# Substitutions in a minibinder against a bacterial HNH nuclease domain-containing protein

The target is a bacterial HNH nuclease domain-containing protein.

Target sequence: MKLEDLLHFETDDSCAICGNRGINILTIHHIDGDHNNNVYDNTILLCHNCHHKYHQNRGLSLDDIKKRKENLIRKTLTQYGINAMKIACRNDFGVVAMPFLLFHLLDYGYMSKEENQMGYGEQNDATARFAITCSGKELIEKWF

Starting minibinder sequence: SFEEKKKAFNELHDKIAKKIDAFAKKVAKGEATEEEFEEIFKDLEKLVKDLNKAADPDHFAEFMKMMMKANELFDKLGQLKKILAAQ

All structures and binding outcomes here are computational predictions, not experimental measurements.

## M67F

The predicted affinity of the M67F mutant comes out behind that of the parent sequence, which is kept. Binder Met67, on helix 3, lies against the target's Tyr80, Val96, Ala97 and Met98. With phenylalanine there, the complex cannot be modelled reliably. A flexible methionine may fit among these residues in a way that a rigid ring cannot.

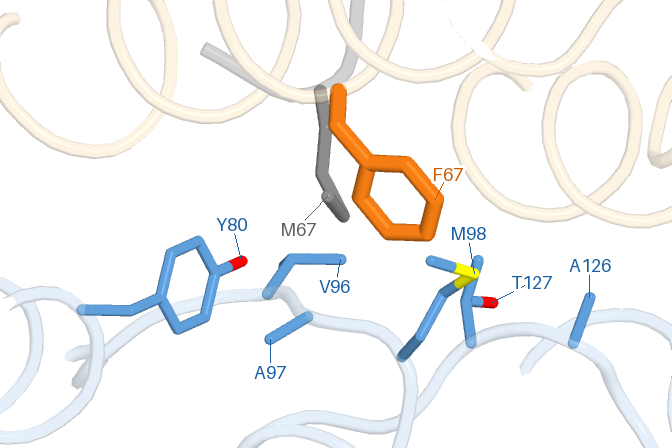
M67F beside target Tyr80, Val96, Ala97 and Met98, with the old side chain gray, the new one orange and target residues blue. Dashes in these pictures mark polar contacts in a single prediction; the text counts only contacts that most of the models share.

## F41Y and K42N

For F41Y with K42N, the computed verdict is a gain, and this mutant becomes the parent sequence. On binder helix 2, Tyr41 keeps the contact that phenylalanine makes with target Phe93 and adds a hydrogen bond to target Arg129. Binder residue 42 has no lasting target contact as either lysine or asparagine. The new hydroxyl is a plausible contributor, but the paired substitutions cannot be credited separately.

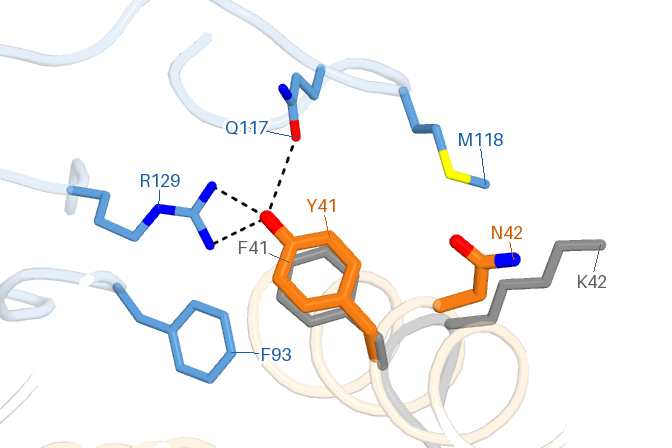
F41Y and K42N, with target Phe93, Met118 and Arg129.

## V48Y

Predicted binding deteriorates sharply after V48Y, so the substitution is dropped. Binder Val48, on helix 2, nestles against target Val96 and Tyr120, whereas the mutant yields no dependable arrangement of the two proteins. The much larger tyrosine may be hard to accommodate in this parent sequence, though there are no new contacts to confirm that.

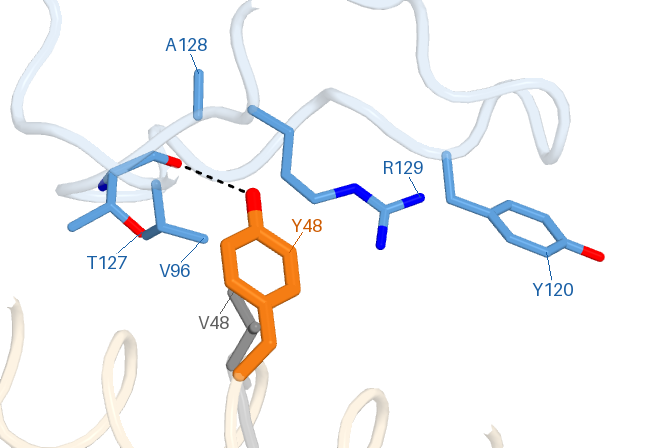
V48Y, with target Val96, Tyr120 and Thr127.

## L51H and M64S

Bearing L51H and M64S, the binder is expected to bind with about unchanged strength, and the parent sequence stays. On binder helix 2, His51 gives up leucine's contact with target Thr127. On helix 3, Ser64 replaces methionine's packing against target Tyr80 with a hydrogen bond.

Elsewhere, binder Lys53 gains a salt bridge to target Asp125, while binder Met67 loses touch with target Ala97 and Met98. The polar gains may roughly offset the lost packing.

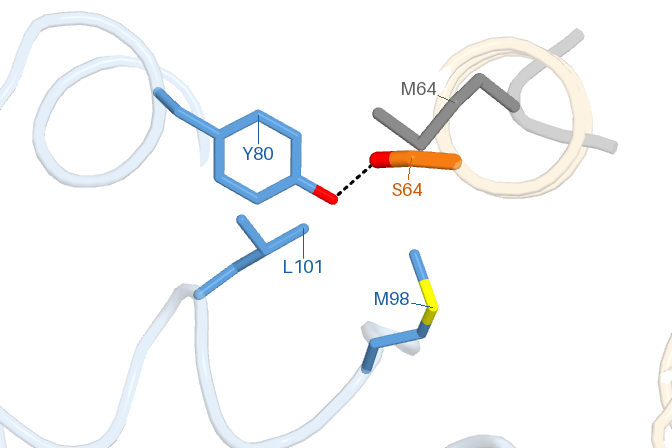
M64S, with target Tyr80, Met98 and Leu101.

## A70F

The A70F mutant is predicted to bind more avidly than the parent sequence and takes its place. Binder Ala70, on helix 3, makes no consistent target contact, but phenylalanine reaches Val96 on a target strand. Covering this nonpolar side chain with a hydrophobic ring probably explains the gain.

The neighbours adjust too. Binder Val48 and Phe74 let go of target Val96, while binder Glu45 and Phe60 pick up target Met118 and Phe100, respectively.

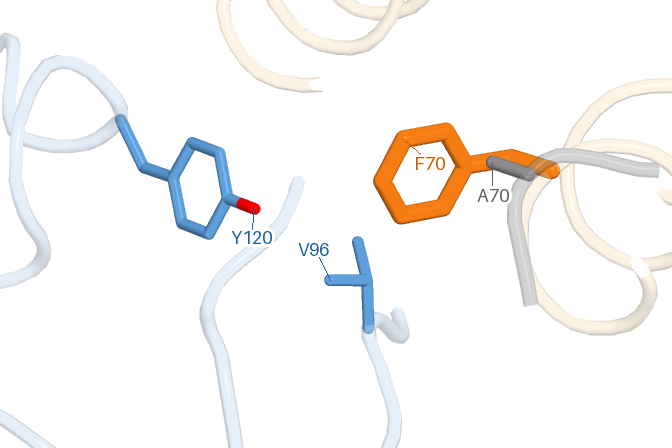
A70F, with target Val96 and Tyr120.

## F70Y

Compared with the parent sequence, F70Y is computed to be negative for binding, and Phe70 stays. The binder's tyrosine still touches target Val96, but more distant contacts shift, including the loss of binder Phe60 from target Phe100. One possible reason is that the hydroxyl sheds water without finding a hydrogen-bond partner on the target.

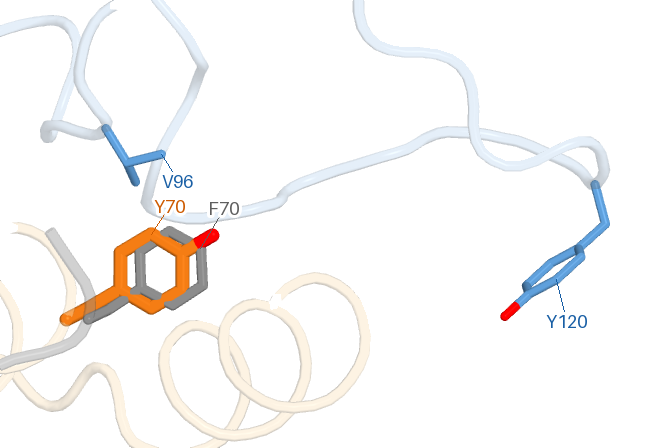
F70Y, with target Val96 and Tyr120.

## V48I and F63Y

With V48I and F63Y, predicted affinity falls far behind the parent sequence, and neither is kept. Binder Val48 now only grazes target Val96 and Thr127, whereas isoleucine presses against target Val96, Met118 and Tyr120. On binder helix 3, Tyr63 keeps phenylalanine's contact with target Met98 but loses Thr127.

More contact at one position evidently does not guarantee a better prediction. Crowding at residue 48 or a poorly placed hydroxyl at residue 63 could be responsible.

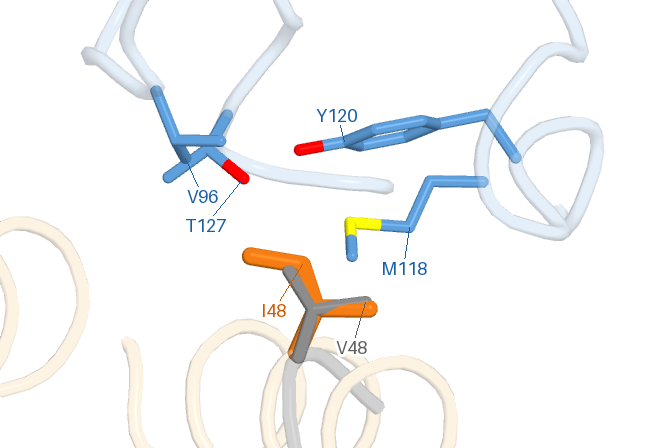
V48I, with target Val96, Met118, Tyr120 and Thr127.

## Y41L

The modelled verdict on Y41L is neutral, and the parent sequence retains tyrosine. Binder Leu41 still touches target Met118 but loses both the Phe93 contact and the hydrogen bond to Arg129. Those interactions therefore seem dispensable in this background, which cautions against attributing the earlier F41Y and K42N gain to the hydrogen bond alone.

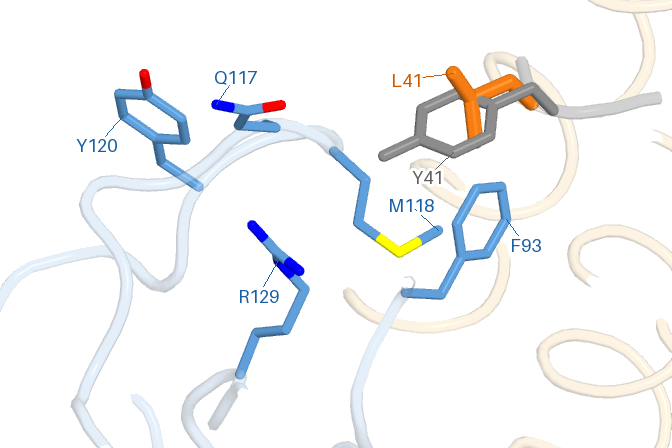
Y41L, with target Phe93, Met118 and Arg129.

## K49N

Binding is predicted to deteriorate after K49N, which is not carried forward. Binder Lys49, on helix 2, rests against Gly119 in a target loop, and asparagine makes no lasting contact. Lysine's long side chain may be needed to span that gap. Binder Lys82 also loses its salt bridge to target Asp92, so the cause need not be purely local.

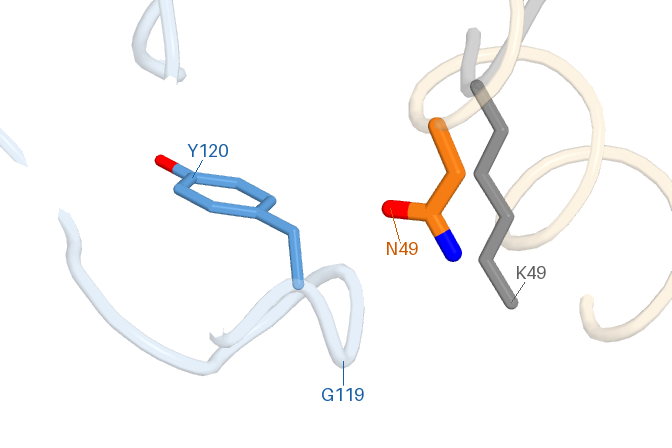
K49N, with target Gly119 and Tyr120.

## F60I

Bearing F60I, the binder has essentially unchanged predicted strength, so the parent sequence stands. Binder Phe60, on helix 3, lies against target Met98 and Phe100, and isoleucine holds neither contact, suggesting that this patch contributes little. The salt bridge from binder Lys82 to target Asp92 disappears here too, so its loss alone is unlikely to explain K49N.

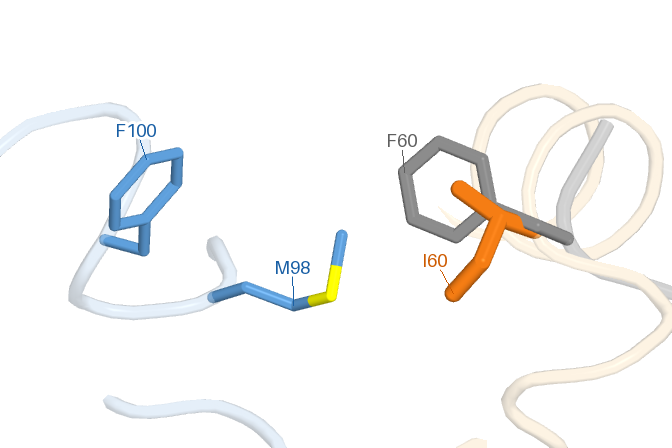
F60I, with target Met98 and Phe100.

## V48Y and D75E

The mutant with V48Y and D75E is predicted to bind about as well as the parent sequence, and is not adopted. Where binder Val48 makes only glancing contact, Tyr48 meets target Val96, Met118 and Thr127, hydrogen bonding to the threonine's backbone and side chain. On binder helix 3, Glu75 preserves aspartate's salt bridge to target Arg90 but loses the Ile87 contact and the hydrogen bond to Asn91.

V48Y fares far worse on its own earlier, so its effect appears to depend on context. Both Phe70 and Glu75 are new to the binder since then, and either could matter.

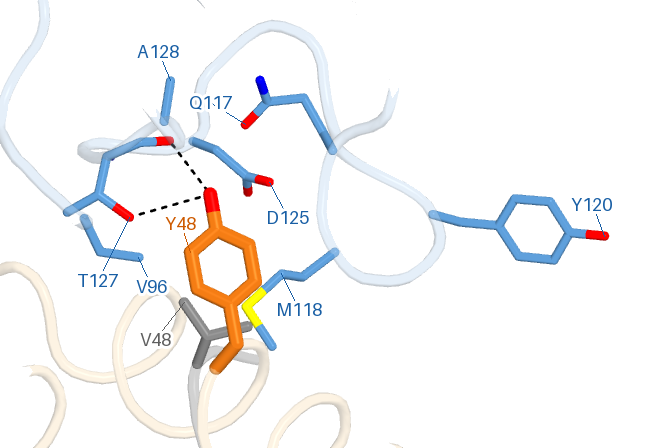
V48Y, with target Val96, Met118 and Thr127.

## F60Q and G78P

The computed outcome of F60Q with G78P is strongly negative for binding, and both are discarded. Binder Gln60 loses phenylalanine's contact with target Phe100 and only brushes Met98. Binder Pro78 sits more closely against target Asn91 and Phe93 than glycine does.

However, residue 78 lies within helix 3, where proline cannot donate the usual backbone hydrogen bond. Since F60I is tolerated, helix distortion is the likelier explanation, although glutamine's polarity could also contribute.

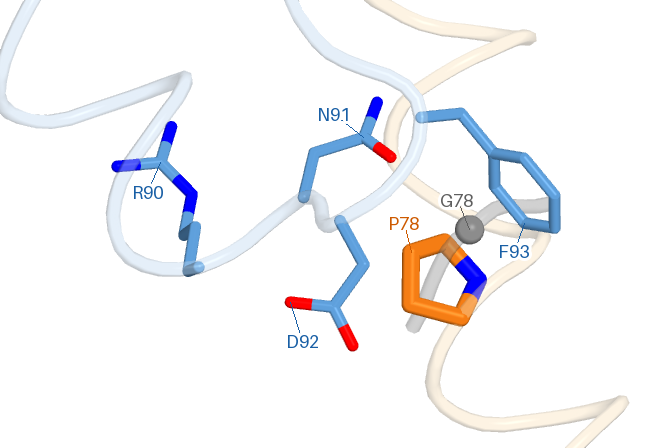
G78P, with target Arg90, Asn91, Asp92 and Phe93.

## K49A and M67A

The predicted affinity of the K49A and M67A mutant trails the parent sequence, which is retained. Binder Ala49 loses lysine's contact with target Gly119, and binder Ala67 loses methionine's contacts with target Ala97, Met98 and Thr127. Both alanines seem too short to reach. The result agrees with K49N and M67F in favoring the original residues, but does not show how the cost is divided.

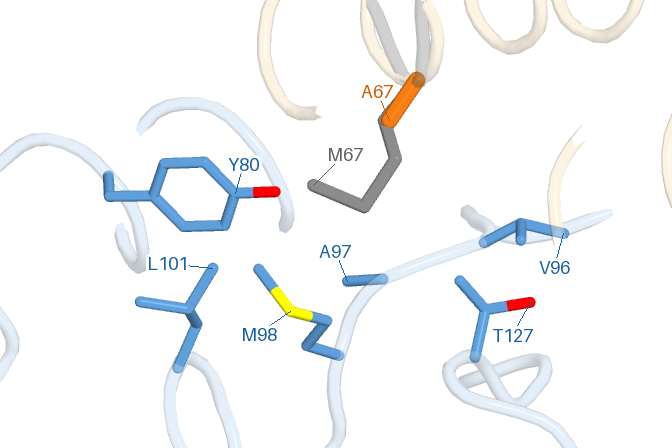
M67A, with target Ala97, Met98 and Thr127.

## N52G

For N52G, the predicted verdict is a large loss, and asparagine stays. Binder Asn52, on helix 2, touches target Asp125 and hydrogen bonds to the backbone of Ala126 and Thr127, as well as to the Thr127 side chain. With glycine, no trustworthy complex emerges.

An amide can both donate and accept hydrogen bonds, which suits an exposed loop backbone. Glycine probably removes an anchor and may also loosen the helix.

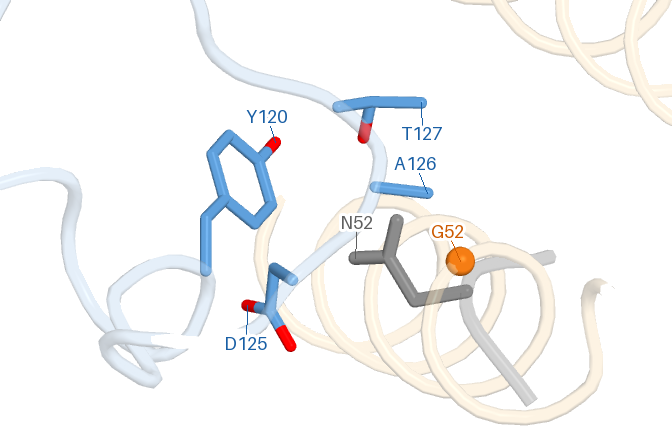
N52G laid onto the parent sequence's pose, with target Asp125, Ala126 and Thr127.

## Q79R

Predicted binding improves after Q79R, and the mutant becomes the parent sequence. On binder helix 3, both glutamine and arginine lie against target Arg90 and Asn91. The substitution also puts a positive charge near Arg90, which would ordinarily be unfavorable. The contacts do not explain this gain.

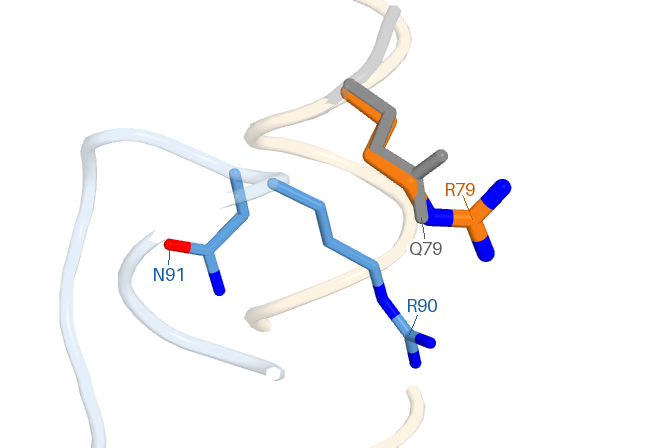
Q79R, with target Arg90 and Asn91.

## M64F

Bearing M64F, the binder is expected to bind about as strongly as before, and Met64 is kept. The binder's phenylalanine retains target Met98 and trades Leu101 for Tyr80, while binder Met67 loses target Thr127. This looks like an even exchange of packing. Together with the neutral mutant containing M64S, it suggests a permissive position.

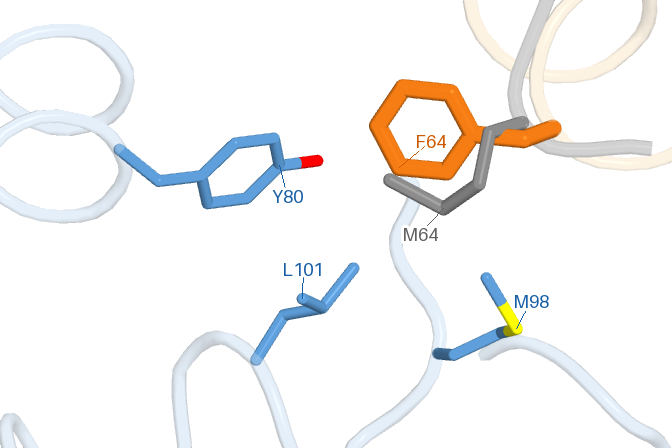
M64F, with target Tyr80, Met98 and Leu101.

## The final design

The best design carries F41Y, K42N, A70F and Q79R. It is predicted to bind far better than the starting sequence, with a confidently modelled interface.

Final sequence: SFEEKKKAFNELHDKIAKKIDAFAKKVAKGEATEEEFEEIYNDLEKLVKDLNKAADPDHFAEFMKMMMKFNELFDKLGRLKKILAAQ

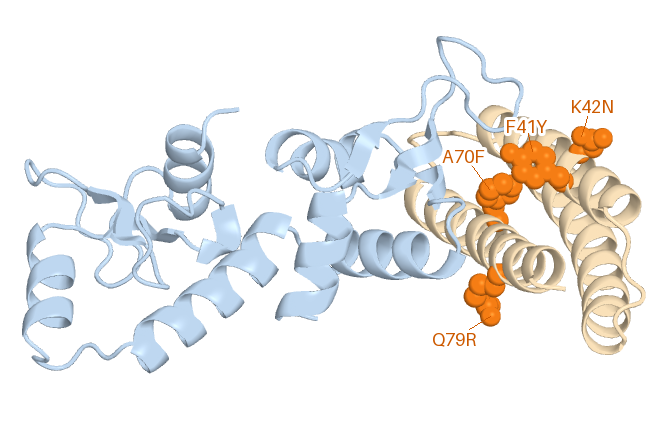
The final complex, with the target pale blue, the binder pale orange and side chains that differ from the start as orange spheres.

## What this target wants from a binder

The predictions favor a hydrophobic face supported by polar anchors. At binder position 70, phenylalanine covers target Val96 and Met118 and is preferred to alanine or tyrosine. Binder Met67 supplies flexible packing against target Ala97, Met98 and Thr127, and binder Asn52 provides an amide for the target's Ala126 and Thr127. Long side chains are favored at binder positions 49 and 79: lysine beside target Gly119 and Tyr120, and arginine, for unclear reasons, beside target Arg90.

In the final model, binder Phe37, Tyr41, Phe74 and Leu77 surround target Phe93. Binder Asn71 hydrogen bonds to the target's Val96 backbone, and binder Asp75 and Lys82 form salt bridges with target Arg90 and Asp92, respectively. None of these binder residues except Tyr41 is substituted alone, so their individual importance is uncertain.

Binder positions 41, 60 and 64 tolerate other hydrophobic residues. The predictions argue against removing the side chain at 52, shortening it at 49 or placing phenylalanine at 67. More tentatively, they disfavor proline within helix 3 and enlarging residues 48 and 63 together. Extra bulk at 48 brings no predicted gain in any background tried.